Interviewer: What chemical problem does this site pose?

Designer: The target, an archaeal lipoate–protein ligase, presents strands and loops where greasy and aromatic side chains lie among charged ones. An antibody has to cover the former without burying the latter unpaired. Every structure and binding outcome here is a model's prediction, not an assay measurement.

Interviewer: The target sequence is: MKNIKEVNGYSVGEIKASKYLRVVLRKKDDNVIEDIKIIGDFFAFPESAVDSLEDDLKGKTLEEALNIVEGYDVIFTGITKEDLKNAIKQAFKGGKNL

The starting antibody Fv is: VH: EVQLEQSGAELMKPGASVKISCKATGYTFTNRLIEWIKQRPGHSLEWIGEIIVGFGVTYYNEKVKGKVTFTADASSNTAYMQLSSLTSEDSAVYYCARRRMGLNYWGQGTTLTVSS VL: DIELTQSPATLSVTPGDSVSLSCRASQSISNFLHWYQQKSHESPRLLIKYASESASGIPSRFSGSGSGTDFTLSINSVETEDFGVYFCQQALSLPLTFGGGTKLDIK

Folding the sequences together gives this model.
């Protein structure tokens, strides 16, 4: 049975928002997002913005990722950009302990 | 529209292993999260765990202690649950479900019967 | 694990009656509670999400209320098609957990 925080180098950030939010990411060299998924019970406008954001976060450091989220052209319902930034931070720190 | 189609009923002997499939169609890119639920006769619903199809990231209920393994084939959008070392306590209906604003879509269920 | 206690275990009613089903959580789950209906030999069906939001296609006679630890599913004027088992489920944290169910029977 695999521990959910350690499967294939993926790290998970979950935070208590208005709706369910989970960030799952893999780090490269402990510094850079190699791959990321943003999962939850929220809506985004435009609808494609989450897919675009995931793509734009690849190859970024934590600091860069947080800046990208803050400035991204997207409107969320059910979560906020601050919620998302906190979930990314949590996922990034979890990987350091692996 | 999301649909979840599960593999058919299984009749197994104790000690064997079985693999149950769940094929998702209409699944959105961001909603490849598949939940697995067990329901024994006379018992409530029990969450077994979940998998993110495509990433292969799994979460297991601690109560399933090495009983269950999740896998997936992203190209066919199909998730799998393998149950090992079967006992009569594994006899149940097993569901897969999509998690989005609750478990909003459920497979039809796969009945597993384990008898000597 | 967050435990959910449903009461009563069985509720016998006549069609046309209005009923309330209780779900109590062992710790606060905010509004991260969902309700499901399961009829004999069927998969569960989502009724109410996030304590009070109706799922798609659910008749208006179903409503949910509550927050924190105490939650209620209300059925206004029960119809014969409503008989079955009702489950609550918390979605705040893993493992996801379900209540023991309330069976709604014809009197």
């Amino acid at each position: 049975m695999k521990n959910i925080k350690e499967v294939n180098g993926y790290s998970v950030g979950e935070i208590k928002a208005s709706k369910y939010l989970r960030v799952v990411l893999r780090k490269k060299d402990d510094n850079v997002i190699e791959d990321i998924k943003i999962i939850g019970d929220f809506f985004a406008f435009p609808e494609s913005a989450v897919d675009s954001l995931e793509d734009d976060l690849k190859g970024k450091t934590l600091e860069e990722a947080l800046n990208i989220v803050e400035g991204y052209d997207v409107i969320f319902t059910g979560i906020t950009k601050e919620d998302l930034k906190n979930a990314i931070k949590q996922a990034f720190k979890g990987g350091k302990n692996l | 529209e999301v649909q979840l189609e599960q593999s058919g009923a299984e009749l197994m002997k104790p000690g064997a292993s079985v693999k149950i499939s769940c094929k998702a169609t209409g699944y959105t890119f961001t909603n490849r999260l598949i939940e697995w639920i067990k329901q024994r006769p006379g018992h409530s619903l029990e969450w077994i765990g979940e998998i993110i199809v495509g990433f292969g990231v799994t979460y297991y209920n601690e109560k399933v202690k090495g009983k269950v393994t999740f896998t997936a084939d992203a190209s066919s959008n199909t998730a799998y649950m393998q149950l090992s070392s079967l006992t009569s306590e594994d006899s149940a209906v097993y569901y897969c479900a999509r998690r989005r604003m609750g478990l909003n879509y459920w497979g039809q269920g796969t009945t597993l019967t384990v008898s000597s | 694990d967050i435990e959910l206690t449903q009461s009563p275990a069985t509720l016998s009613v006549t069609p046309g009656d209005s009923v309330s089903l209780s779900c109590r959580a062992s710790q606060s789950i905010s509004n991260f509670l969902h309700w499901y209906q399961q009829k004999s030999h069927e998969s569960p069906r989502l009724l109410i999400k996030y304590a009070s939001e109706s799922a798609s296609g659910i008749p208006s006679r179903f409503s949910g209320s509550g927050s924190g630890t105490d939650f209620t599913l209300s059925i206004n004027s029960v119809e014969t098609e409503d008989f079955g088992v009702y489950f609550c489920q918390q979605a705040l944290s893993l493992p996801l957990t379900f209540g023991g169910g309330t069976k709604l029977d014809i009197k």

Numbering runs sequentially along each chain. H: and L: mark the heavy and light chains, and target residues have no prefix. Each variant is built on and compared with the template, the best design so far. What happens with H:Ile52 to Val, L:Tyr50 to Phe and L:Leu92 to Asp?

Designer: This variant is predicted to bind far worse, with no reliable pose. In the template, H:Ile52 rests on Ile39, while L:Leu92 has no lasting contact. L:Tyr50, in CDR-L2, lies against Lys19 and Asp41 and hydrogen-bonds to Asp41 and the Tyr20 backbone. Phe lacks its hydroxyl, a plausible cause, though the swaps are not separated.

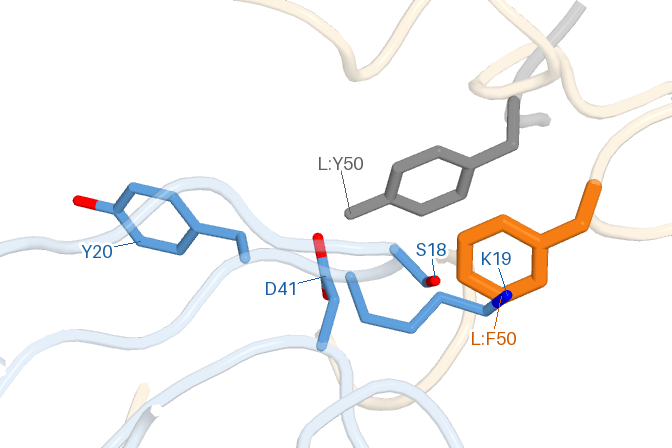
L:Tyr50 to Phe beside Lys19, Tyr20 and Asp41, with the old side chain gray, the new one orange and target residues blue. These views use one predicted model apiece and draw its polar contacts as dashes; only those that persist from model to model count as bonds in the text.

Interviewer: And H:Thr30 to Gln with H:Phe55 to Trp?

Designer: The predicted effect is about neutral, so the template stays. Trp covers the same patch as Phe does from CDR-H2: Tyr10, Val24, Asp35, Ile36 and Lys37. The larger ring finds no new partner, and Gln gives up only a faint contact with Asp51.

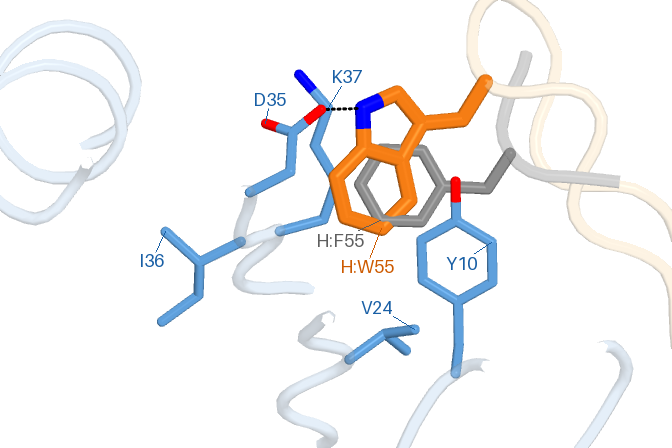
H:Phe55 to Trp near Tyr10, Val24 and Lys37.

Interviewer: What about L:Tyr50 to Glu alone?

Designer: It is far less likely to bind, by the model, and has no dependable placement. Glu might seem a partner for Lys19, but it removes the ring and brings negative charge toward Asp41. Lost packing and repulsion probably both contribute.

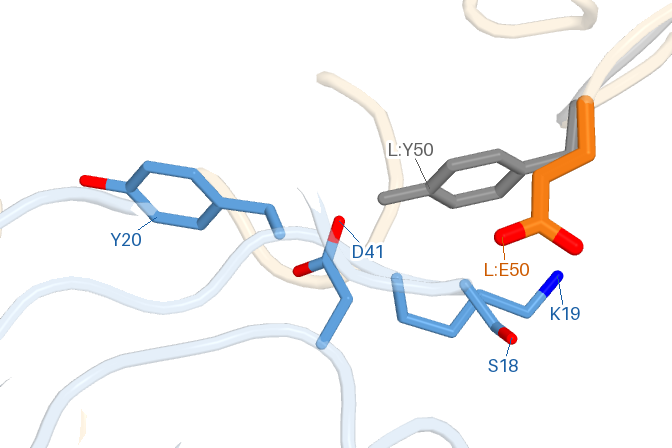
L:Tyr50 to Glu, overlaid on the template's pose, near Lys19, Tyr20 and Asp41.

Interviewer: How do H:Thr58 to Val and H:Met101 to Lys fare?

Designer: They are expected to hurt. Val only grazes Val7 and Asn8. In CDR-H3, Lys keeps Met's backbone hydrogen bond to Asp41 but trades packing on Lys19 for Phe43. A positive charge may sit poorly near Lys19, although either swap could be responsible.

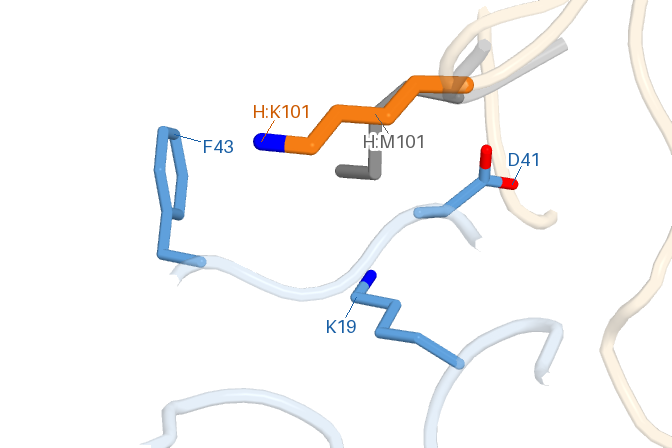
H:Met101 to Lys among Lys19, Asp41 and Phe43.

Interviewer: Take H:Phe29 to Tyr, H:Tyr59 to Arg and L:Tyr50 to His.

Designer: The combination is computed to be strongly unfavorable, and its pose is uncertain. H:Phe29 has no stable target contact to lose. H:Tyr59 packs against Val12 and Arg22, so Arg there could meet a like charge. His may also be too short to reproduce L:Tyr50's hydrogen bonds.

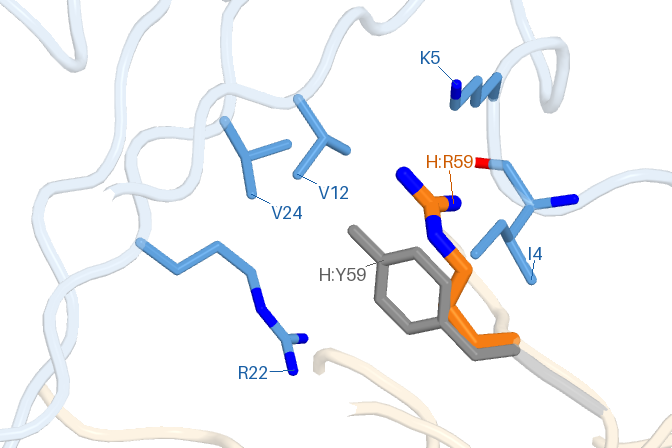
H:Tyr59 to Arg, overlaid on the template's pose, near Val12, Arg22 and Val24.

Interviewer: What comes of H:Glu50 to Leu with L:Phe32 to Trp?

Designer: The predicted effect is strongly negative, with no trustworthy complex. H:Glu50 forms a salt bridge with Arg22, which Leu cannot do. L:Phe32, in CDR-L1, sits against Lys19 and Tyr20, where Trp might be too bulky. Either change could account for the result.

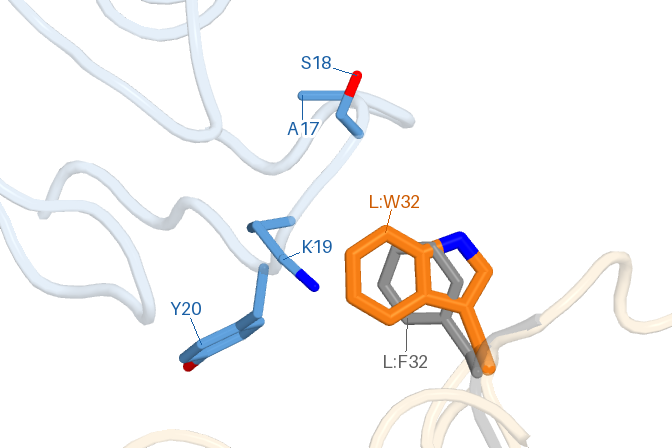
L:Phe32 to Trp, overlaid on the template's pose, beside Lys19 and Tyr20.

Interviewer: And H:Tyr59 to Trp?

Designer: That is predicted to bind better, and it becomes the template. The side chain keeps Arg22 and exchanges Val12 for Val7 and Val24. The broader indole probably covers the nonpolar strand surface more fully while still offering Arg22 an aromatic face.

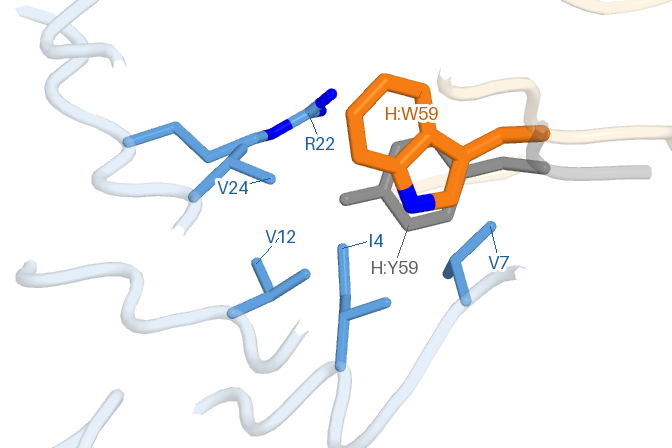
H:Tyr59 to Trp among Val7, Val12, Arg22 and Val24.

Interviewer: What about H:Thr58 to Ser, L:Tyr50 to Thr and L:Leu94 to Gly?

Designer: Together they are expected to hurt badly, and no pose is convincing. In this template H:Thr58 hydrogen-bonds to Asn8, as Ser could in principle, and L:Leu94 only brushes Arg22. My suspicion falls on position L:50, where Thr has a hydroxyl but lacks tyrosine's reach and flat surface.

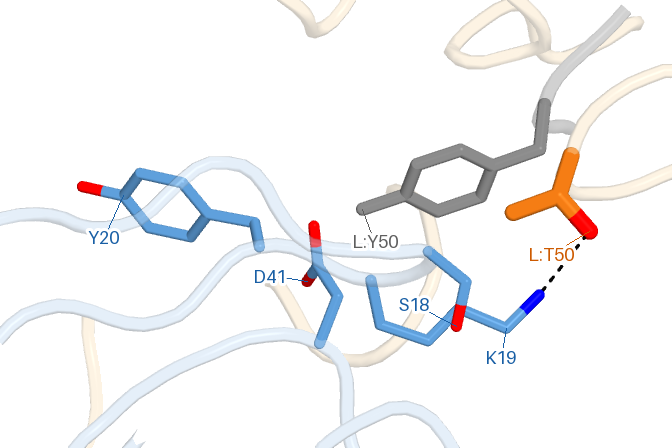
L:Tyr50 to Thr near Lys19, Tyr20 and Asp41.

Interviewer: How about H:Leu33 to Phe, H:Met101 to His and L:Leu92 to Phe?

Designer: This variant is more likely to bind, by the model, and all three swaps carry forward. H:Phe33, in CDR-H1, adds Arg22 to Leu's contacts with Tyr20 and Ile39. H:His101 retains Lys19 and Asp41, reaches Phe43 and adds a hydrogen bond to the Asp41 backbone. L:Phe92, in CDR-L3, newly packs against Lys16 and hydrogen-bonds to it through its own backbone. Flat rings plausibly suit these long charged side chains and aromatic neighbors, but no single swap can take the credit.

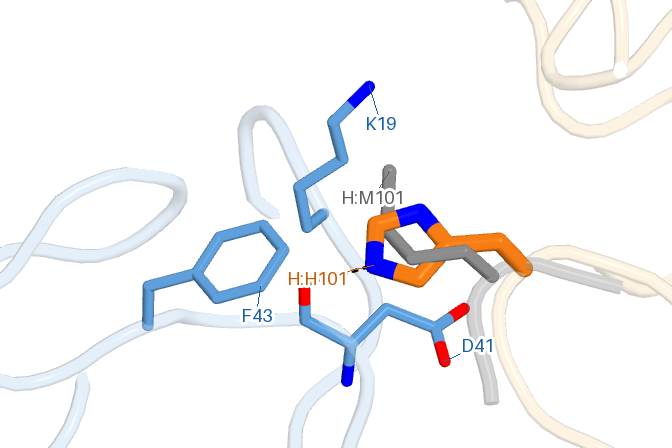
H:Met101 to His with Lys19, Asp41 and Phe43.

Interviewer: What follows from H:Val57 to Leu, H:Arg99 to Ser and L:Tyr50 to Trp?

Designer: The variant is predicted to bind much worse and cannot be placed with confidence. H:Val57 lies against Val7, Tyr10 and Val24. H:Arg99 is close to the like-charged Arg22, so Ser might relieve repulsion, but any such benefit is hidden. Trp may be unable to match L:Tyr50's hydrogen-bond geometry.

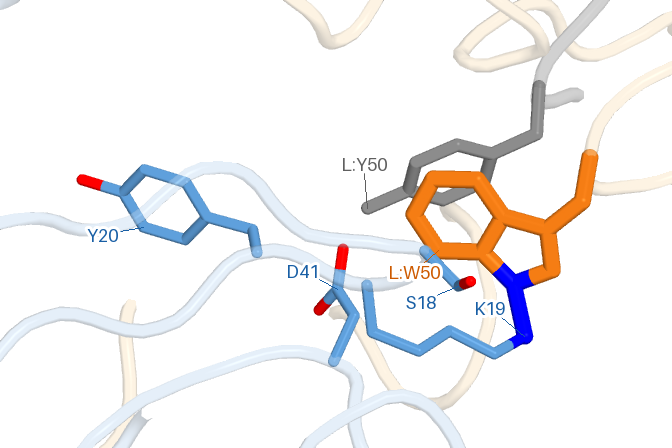
L:Tyr50 to Trp beside Lys19, Tyr20 and Asp41.

Interviewer: And H:Ile52 to Tyr, H:Phe55 to Asn and H:Trp59 to Tyr?

Designer: These are computed to be highly unfavorable, leaving the pose unresolved. Tyr may crowd the spot where H:Ile52 meets Ile39, and Asn puts a small polar group on the Tyr10 and Val24 patch. The reversal at H:59 also removes the indole that now contacts Ile4, Val7, Arg22 and Val24.

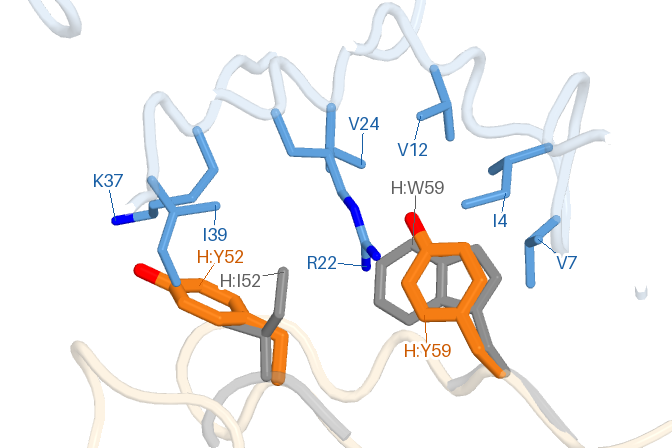
H:Trp59 to Tyr and H:Ile52 to Tyr, overlaid on the template's pose, near Val7, Arg22, Val24 and Ile39.

Interviewer: What does H:Phe55 to Ile do alone?

Designer: It is predicted to bind about as well, so Phe stays. Ile keeps Tyr10 and Lys37 but releases Val24, Asp35 and Ile36. H:Asn31 also loses its hydrogen bond to Lys37, and H:His101 its packing on Lys19. The contacts do not explain why this costs so little, but an aromatic ring seems optional here.

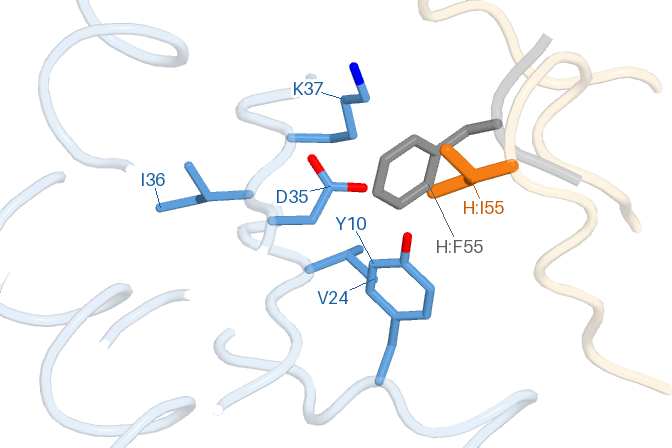
H:Phe55 to Ile with Tyr10, Val24, Asp35, Ile36 and Lys37.

Interviewer: And L:Tyr50 to Trp with L:Leu94 to Gly?

Designer: The predicted effect is sharply negative, with no credible pose. L:Leu94 only skims Met1 and Arg22, though Gly could loosen its loop. Losing tyrosine's fit against Lys19, Tyr20 and Asp41 is the likelier cause, since every variant replacing it so far fares similarly.

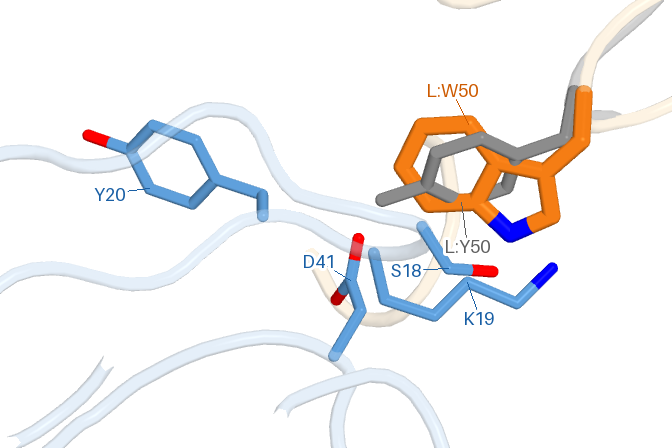
L:Tyr50 to Trp, overlaid on the template's pose, near Lys19, Tyr20 and Asp41.

Interviewer: What about H:Val57 to Leu by itself?

Designer: It is expected to hurt. Leu contacts the same Val7, Tyr10 and Val24, but other residues lose ground: H:Phe55 leaves Ile36, H:Trp59 leaves Arg22, and the hydrogen bond from H:Asn31 to Lys37 disappears. The longer side chain may displace its bulky neighbors in this template.

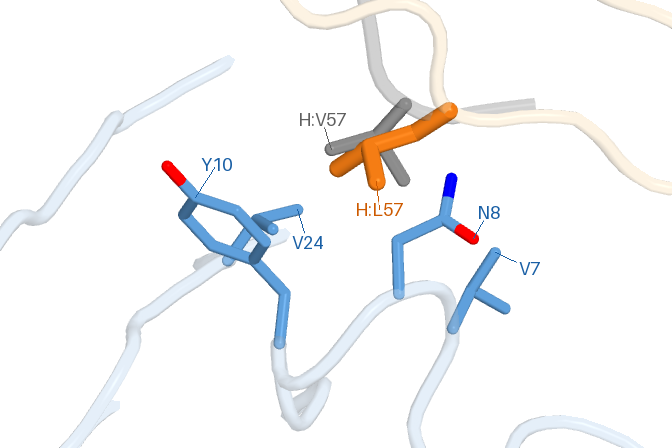
H:Val57 to Leu against Val7, Tyr10 and Val24.

Interviewer: How do H:Asn31 to Tyr, L:Asn31 to Gln and L:Ala91 to Ser fare?

Designer: That variant is much less likely to bind, by the model. L:Gln31 gains hydrogen bonds to the backbones of Ala17 and Ser18, while L:Ser91 drops a marginal contact with Tyr20. H:Tyr31 packs against Lys37 without Asn's hydrogen bond. Elsewhere, H:Ile52 loses Ile39, H:Phe55 loses Ile36, and H:Arg100 loses its hydrogen bond to the Phe42 backbone. The gains at the edge seem to come at the center's expense.

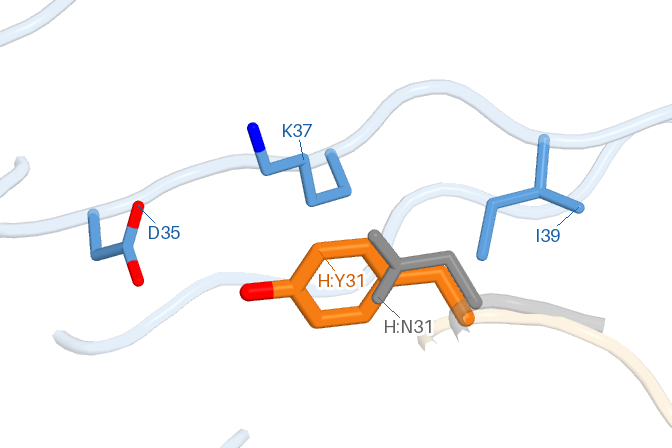
H:Asn31 to Tyr, with the template overlaid on the variant's pose, near Asp35, Lys37 and Ile39.

Interviewer: And H:Phe55 to Ile together with H:Val57 to Leu?

Designer: The pair is computed to be favorable and becomes the template, although Ile alone is neutral and Leu alone unfavorable. H:Ile55 contacts Tyr10 and Lys37, and H:Leu57 covers Tyr10 and Val24, leaving Val7. H:Ile52 gains Val24 and H:Trp59 gains Leu98. That comes despite losing H:Asn31's hydrogen bond to Lys37, H:Phe33's packing on Tyr20 and H:His101's on Lys19. I infer that shrinking one side chain makes room for its neighbor to grow.

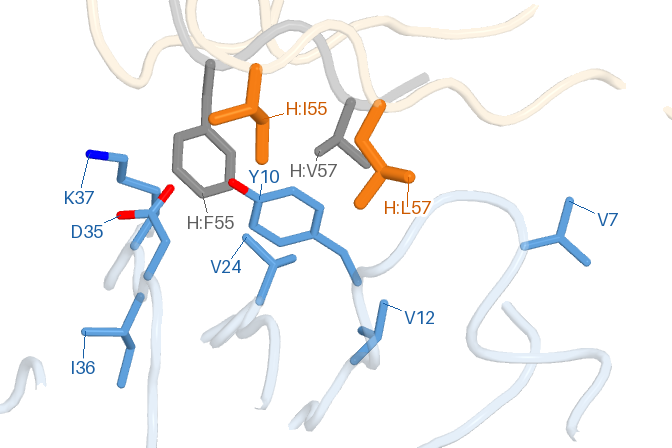
H:Phe55 to Ile and H:Val57 to Leu near Val7, Tyr10, Val24 and Lys37.

Interviewer: Which design is best overall?

Designer: That last variant, which is predicted to bind far better than the start and has a confidently modelled interface. It carries H:Phe33, H:Ile55, H:Leu57, H:Trp59, H:His101 and L:Phe92.

Its sequence is: VH: EVQLEQSGAELMKPGASVKISCKATGYTFTNRFIEWIKQRPGHSLEWIGEIIVGIGLTWYNEKVKGKVTFTADASSNTAYMQLSSLTSEDSAVYYCARRRHGLNYWGQGTTLTVSS VL: DIELTQSPATLSVTPGDSVSLSCRASQSISNFLHWYQQKSHESPRLLIKYASESASGIPSRFSGSGSGTDFTLSINSVETEDFGVYFCQQAFSLPLTFGGGTKLDIK

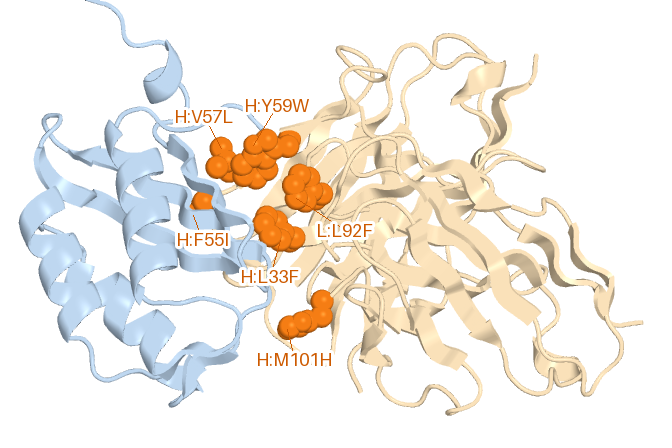
The whole final complex, with the target pale blue, the binder pale orange and side chains that differ from the start as orange spheres.

Interviewer: So what does this target want from a binder?

Designer: The predictions favor tyrosine at L:50, with its ring against Lys19 and its hydrogen bonds to Asp41 and the Tyr20 backbone. The best design also keeps acidic partners for basic residues, H:Glu50 for Arg22 and L:Glu53 for Lys19, along with L:Phe32 on Tyr20 and H:Arg100 on the Phe42 backbone. None of those is tested alone.

Across Tyr10, Val24 and Ile39, they favor hydrophobic side chains sized to fit together: Ile at H:52 and H:55 with Leu at H:57. Trp at H:59 covers Arg22 and Val24. Rings at H:33, H:101 and L:92 are favored as a group, meeting Arg22, Phe43 and Lys16 respectively.

They argue against replacing L:Tyr50 and against putting Leu at H:57 while Phe remains at H:55. More tentatively, avoid adding like charges beside Asp41, Lys19 or Arg22, or trading central packing for hydrogen bonds at the rim.